Biochemist: The target is 6-carboxy-5,6,7,8-tetrahydropterin synthase from Actinomycetes: MTTTTEQAPDGTFTISKRFTFDAAHQLTSLGPDHMCARLHGHGYRVEAVLSCAEDELVPPGFVVDFKDLEPLARYIKDTLDHRNLNEVLGFEPTSELLARHLAHWFLTHFTPAVADRLIQIRVSETEKTWATYTLNRRTA

The starting binder is a nanobody, with both chains numbered sequentially: QVQLVETGGGLVQPGGSLRLSCTASGFTYYDFIMTWYRQAPGKQRELVAVISGDTGRTNYTDSVRGRFTISRDNTKNMVYLQMNSLKPEDTAVYYCNVDPGVSWGQGTQVTVSS

Predicted complex (target, then binder):
């Protein structure tokens, strides 16, 4: 006999992993006299945020194994780190647009077991400011 | 400059089907990520589907998974969105985009109404 039980609301687990890299960029839309209109370098922080329902943990109790996020680290190292972002990305690389790019890349370069759990990519070029791209997930 | 042209929208009854097409040009890279977004009146633009140019892997927002299919014709540099089992809540302007591009086209209106 199968019993469908209405349980108390389940919690969710959310995990994040931070990646860093250094890169140069230039915001050409700001006019030639603006400091950011010149090529200059930043330390970037990228945070991938993943989530699952309480009953969806994978053995031994993970949302995903953090080791499974290595493809993103490799992409960042191989494509973005120590590069000119305007050149490698082909767009004006605000933190907002970089966050969206990384989210789309994540969705198409991980297996569904990992990709379907991504809820946000966050990007920071300073210690105090962040841009967040949130995937519009439908409520369960 | 990236150029995007969306076609194939229209008025359709609930349960019907439409196929949207996107022609994208002006790229120097072949491993683009192509996306479809939609925006209903009074709502934020939301991701619908994404396809990788290098692997062909796809992903979908939950509300369309199993009903919509994104695909790419490598010989024509076109991206399609096959929309089946359409519902009134699918009514929106649909936009394609290419990542890393930032340009939006005019979109194509899809209206699902009886």
């Amino acid at each position: 006999m199968t019993t469908t039980t209405e349980q108390a609301p389940d919690g969710t687990f959310t995990i994040s992993k931070r990646f860093t890299f250094d890169a140069a960029h230039q915001l050409t839309s700001l006019g030639p006299d603006h400091m950011c209109a010149r090529l200059h370098g930043h330390g970037y922080r990228v945070e991938a945020v993943l989530s699952c329902a309480e009953d969806e943990l994978v053995p031994p109790g993970f949302v995903v194994d953090f080791k499974d996020l290595e493809p993103l680290a490799r992409y960042i190292k191989d494509t973005l780190d120590h590069r000119n972002l305007n050149e490698v990305l082909g767009f004006e690389p605000t933190s907002e647009l970089l966050a969206r790019h990384l989210a789309h890349w994540f969705l198409t370069h991980f297996t569904p077991a990992v990709a379907d759990r991504l809820i946000q990519i966050r990007v920071s070029e300073t210690e105090k400011t962040w841009a967040t791209y949130t995937l519009n997930r439908r409520t369960a | 400059q990236v150029q995007l042209v969306e076609t194939g929208g229209g008025l359709v009854q609930p349960g019907g089907s439409l196929r949207l097409s996107c022609t994208a040009s002006g790229f120097t890279y072949y491993d683009f990520i192509m996306t479809w977004y939609r925006q209903a009146p009074g709502k934020q633009r939301e991701l619908v589907a994404v396809i990788s140019g290098d692997t062909g892997r796809t992903n979908y927002t939950d509300s369309v998974r199993g009903r919509f299919t994104i695909s790419r014709d490598n010989t024509k540099n076109m991206v399609y969105l096959q929309m089946n089992s359409l519902k009134p809540e699918d009514t929106a302007v649909y936009y394609c985009n290419v990542d890393p591009g930032v340009s939006w086209g005019q979109g194509t209106q899809v209206t699902v109404s009886s």

Structural biologist: Every structure and binding effect here is computed rather than measured.

Biochemist: Is D54I harmful or helpful to the complex?

Structural biologist: Harmful, by prediction. It trades a CDR2 acid for a branched hydrophobe, but neither version docks convincingly, so contacts can't explain why. The starting sequence remains the parent sequence.

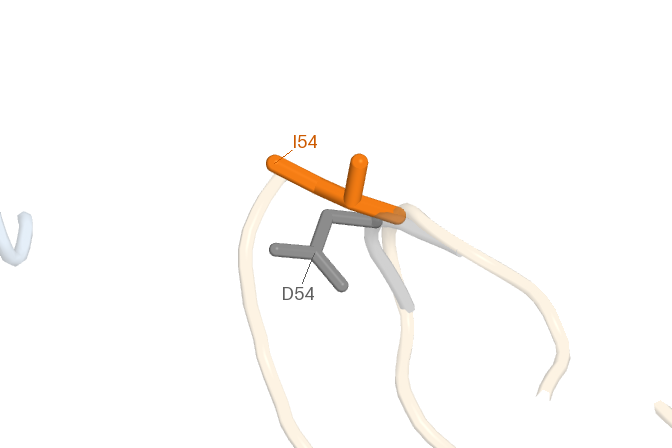
D54I, with the old binder overlaid on the new pose; close-ups show old side chains gray, new ones orange and any target residues blue. Dashes in these pictures mark polar contacts in a single prediction; the text follows the consensus of the predictions, so the two can differ.

Biochemist: Suppose Y29L, D54E and D99G are introduced. What happens to binding?

Structural biologist: It is predicted to weaken. CDR1 loses a ring, the CDR2 acid lengthens and CDR3 loses a charge. The binder still has no reliable placement, so the cause is unclear.

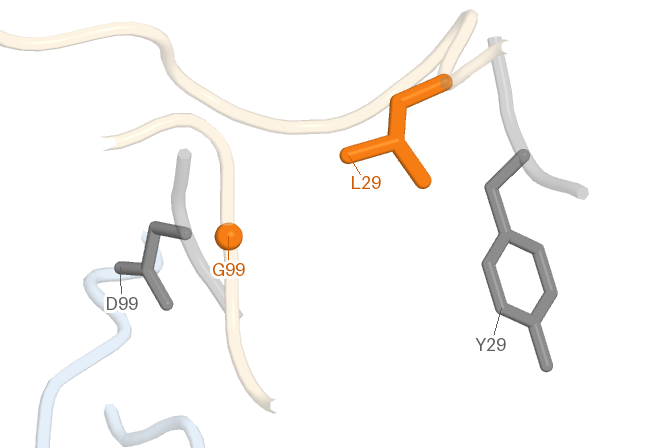
D99G and Y29L, with the old binder overlaid on the new pose.

Biochemist: Does V102P do anything to binding at all?

Structural biologist: Yes, it greatly strengthens predicted binding. The binder now settles into a definite position, with its Pro102 against target Leu97. Proline restricts the backbone, so it may hold CDR3 in a shape that fits. This becomes the parent sequence.

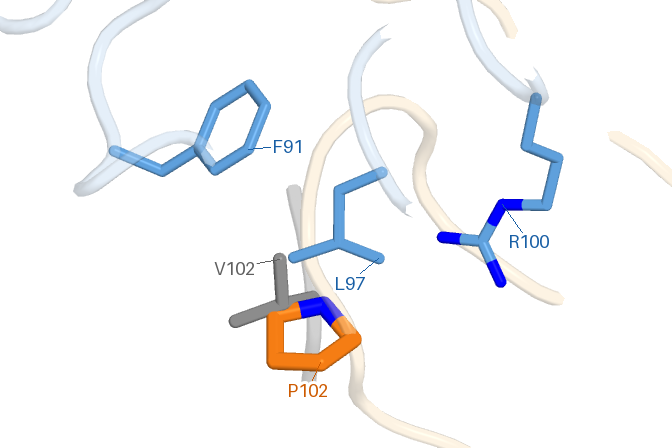
V102P, with target Phe91, Leu97 and Arg100.

Biochemist: If we swap in P100M, does the binder hold on any differently?

Structural biologist: Yes, it loses hold badly in the model. Pro100 in CDR3 rests against target Phe91 and His101; with methionine, no dependable complex forms. A flexible chain probably can't replace the ring's shape here.

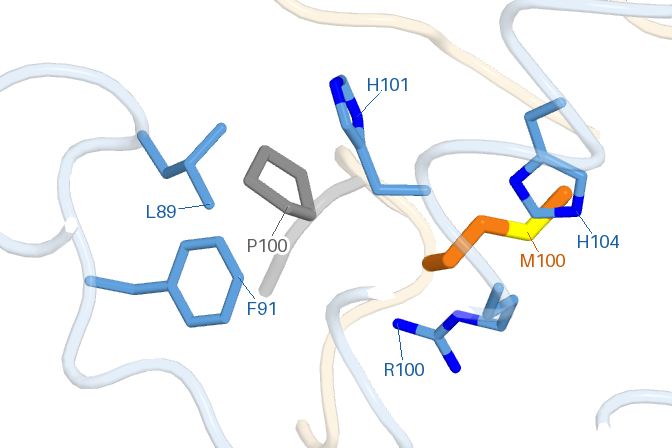
P100M overlaid on the parent's pose, near target Phe91, Arg100 and His101.

Biochemist: Do T35L, R57L and D99S make this a weaker binder?

Structural biologist: Yes, predicted weaker. Leu35 in CDR1 still meets target His104. In CDR2, Leu57 leans on target Thr108, where arginine grazed Thr108 and His109. Binder Ser99 keeps aspartate's hydrogen bonds to target His101 and His104 but stops packing against His101. New framework contacts don't compensate, and no single edit can be blamed.

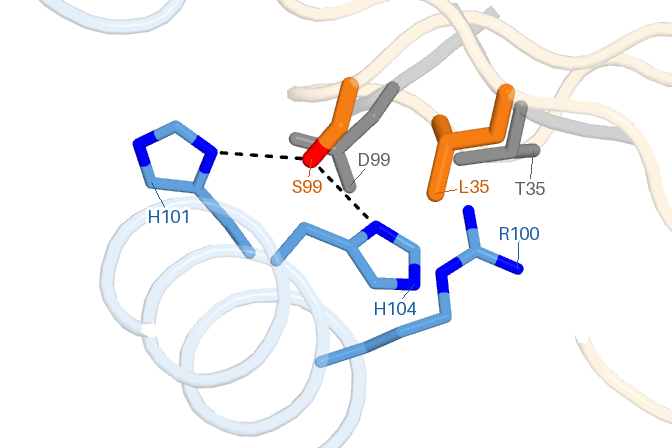
D99S and T35L, with target Arg100, His101 and His104.

Biochemist: Would D99H hurt how the binder sticks?

Structural biologist: Yes, it's predicted to hurt severely. Binder Asp99 hydrogen-bonds to target His101 and His104, whereas the variant has no clear docking position. A bulky, mostly neutral ring may suit those histidines less than a small carboxylate.

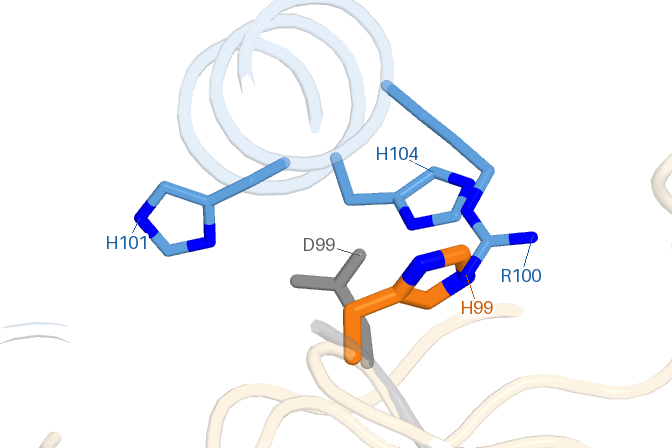
D99H overlaid on the parent's pose, near target Arg100, His101 and His104.

Biochemist: Is P102R harmful or helpful?

Structural biologist: Very harmful, as modelled. The proline touching target Leu97 goes, and so does reliable docking. Valine doesn't dock here either, which suggests that losing proline matters more than adding charge.

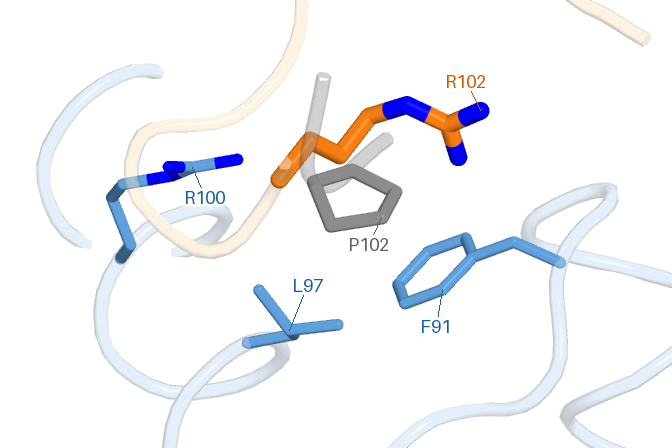
P102R overlaid on the parent's pose, near target Phe91, Leu97 and Arg100.

Biochemist: Suppose I51L is introduced. What happens?

Structural biologist: Little change in predicted binding. Either isomer at this CDR2 position only brushes target Thr108, which may explain the tolerance. New hydrogen bonds elsewhere bring no net benefit, and the parent sequence stays.

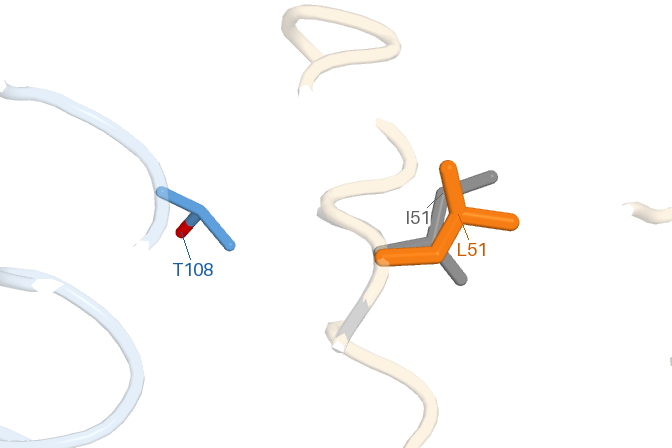
I51L, with target Thr108.

Biochemist: Does D99E do anything to binding?

Structural biologist: Yes, it sharply weakens predicted binding. Glutamate keeps the charge and the hydrogen bonds to target His101 and His104, but no longer packs against His104. Its extra length may disturb the fit, though the contacts hardly explain so large a drop.

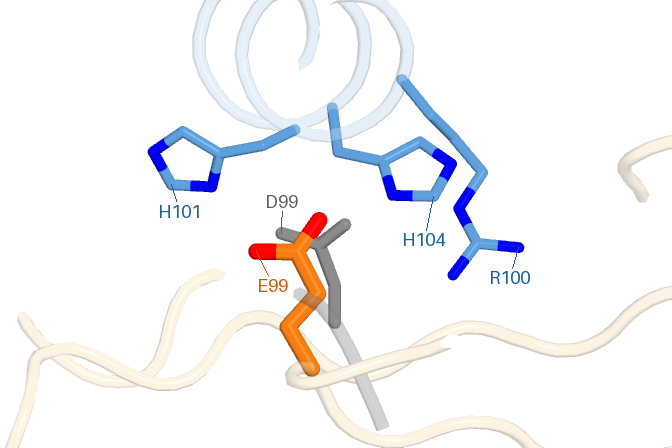
D99E, with target Arg100, His101 and His104.

Biochemist: With N59Y swapped in, does the binder hold on differently?

Structural biologist: Yes, it's predicted to hold far better. Asn59 in CDR2 touches only target Leu107, bonding to its backbone. Tyrosine lies across target Leu107, Thr108, Ala115 and Arg137, and hydrogen-bonds to Asp116 and Arg137. A broad ring with a polar tip seems to suit this mixed surface, even though binder Asp99 releases target His101 and binder Pro102 leaves target Leu97. The edit joins the parent sequence.

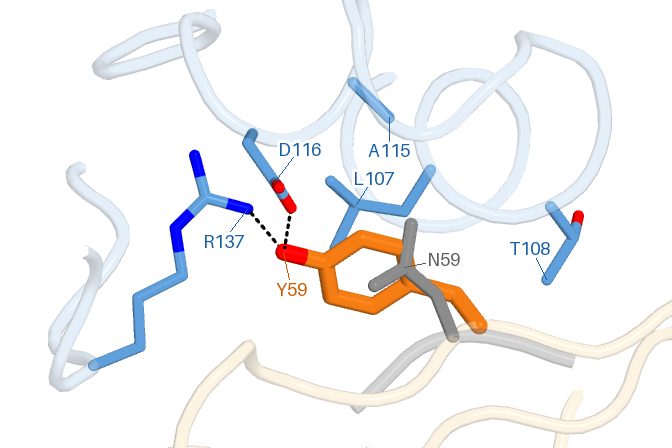
N59Y, with target Leu107, Thr108, Ala115, Asp116 and Arg137.

Biochemist: Do Y29V, Y59N and D99E make it a weaker binder?

Structural biologist: Yes, much weaker by prediction. In CDR1, Val29 loses tyrosine's contact with target Gly90. Binder Asn59 retreats to target Leu107, while binder Glu99 adds packing and keeps a salt bridge to target Arg100 and a hydrogen bond to His104. The earlier single edits suggest that both Y59N and D99E contribute.

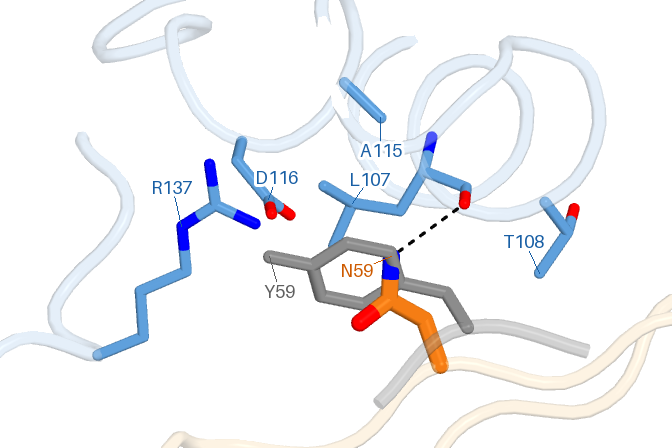
Y59N, with target Leu107, Thr108, Ala115, Asp116 and Arg137.

Biochemist: Would T55D, P100F and G101L hurt how it sticks?

Structural biologist: No, they're expected to help. Asp55 in CDR2 hydrogen-bonds to target His109, where threonine had no lasting contact. In CDR3, Phe100 meets target Phe91 as proline did, now pairing aromatic rings, and Leu101 keeps glycine's backbone bond to target Arg100. Binder Asp99 regains target His101 but loses its salt bridge. The credit can't be divided, and all three edits carry forward.

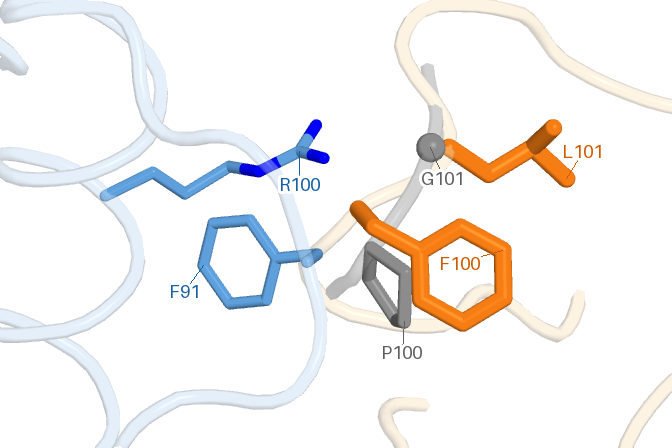
P100F and G101L, with target Phe91 and Arg100.

Biochemist: Is V98A harmful or helpful?

Structural biologist: Neither; it's predicted to be roughly neutral. This CDR3 residue bonds to target Arg100 through its backbone, which alanine also supplies. The parent sequence keeps valine.

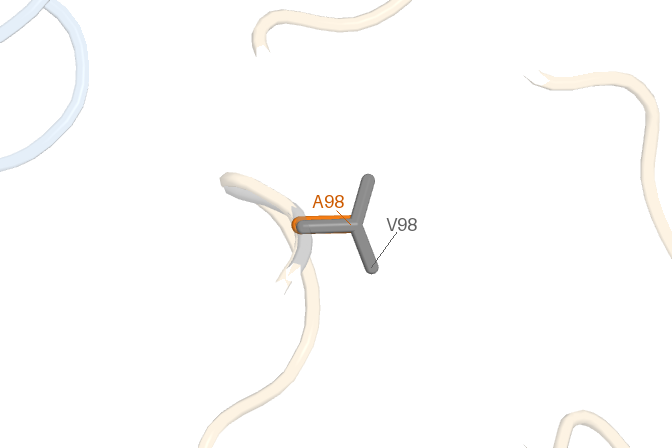
V98A, with no target residue close enough to draw.

Biochemist: Suppose D99V is introduced. What happens to binding?

Structural biologist: It is predicted to weaken drastically, leaving no trustworthy placement. Valine's side chain can't make aspartate's hydrogen bonds to target His101 and His104, which is probably part of the reason.

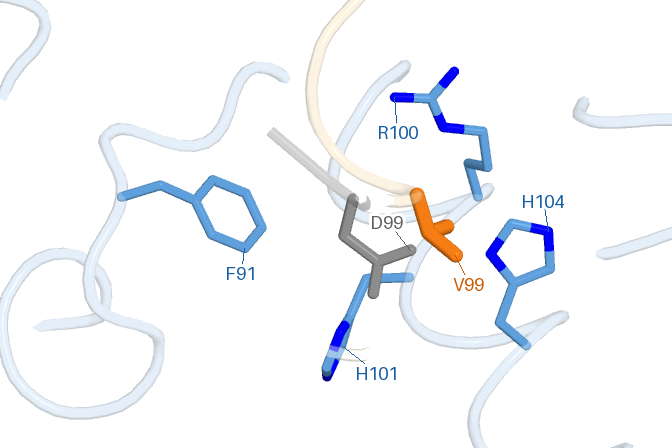
D99V overlaid on the parent's pose, near target Arg100, His101 and His104.

Biochemist: Does Y59E do anything to binding?

Structural biologist: Yes, computed binding falls steeply and docking becomes uncertain. Glutamate lacks the ring that spans target Leu107, Thr108, Ala115 and Arg137, and target Asp116 may repel it.

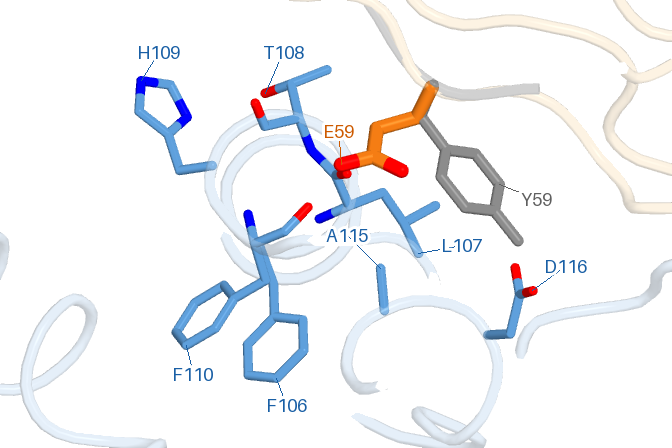
Y59E overlaid on the parent's pose, near target Leu107, Thr108, Ala115 and Asp116.

Biochemist: Which design is best overall?

Structural biologist: The one carrying T55D, N59Y, P100F, G101L and V102P, predicted to bind far better than the start: QVQLVETGGGLVQPGGSLRLSCTASGFTYYDFIMTWYRQAPGKQRELVAVISGDDGRTYYTDSVRGRFTISRDNTKNMVYLQMNSLKPEDTAVYYCNVDFLPSWGQGTQVTVSS

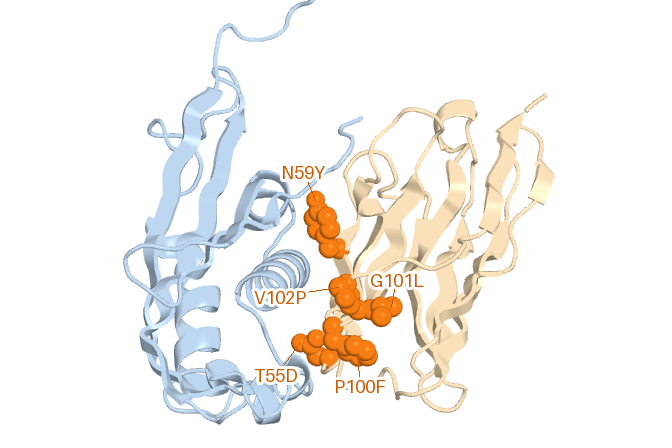
The final complex, target pale blue and binder pale orange, with changed side chains as orange spheres.

Biochemist: What does this target want from a binder?

Structural biologist: The predictions favor binder Tyr59 across the target patch from Leu107 to Arg137, and binder Asp99 beside target His101 and His104. They also favor binder Pro102, probably for loop shape, since it has no direct contact in the final complex. Binder Asp55, Phe100 and Leu101 are supported as a group.

Around these, binder Ile33, Thr35 and Val50 cover target His104, while framework Glu46 and Arg65 form salt bridges with target Arg138 and Asp116, respectively, though no variant isolates their value. Binder positions 51 and 98 tolerate the conservative edits tried.

The models argue against asparagine or glutamate at binder position 59, methionine at 100, valine or arginine at 102, and replacing Asp99, even with glutamate.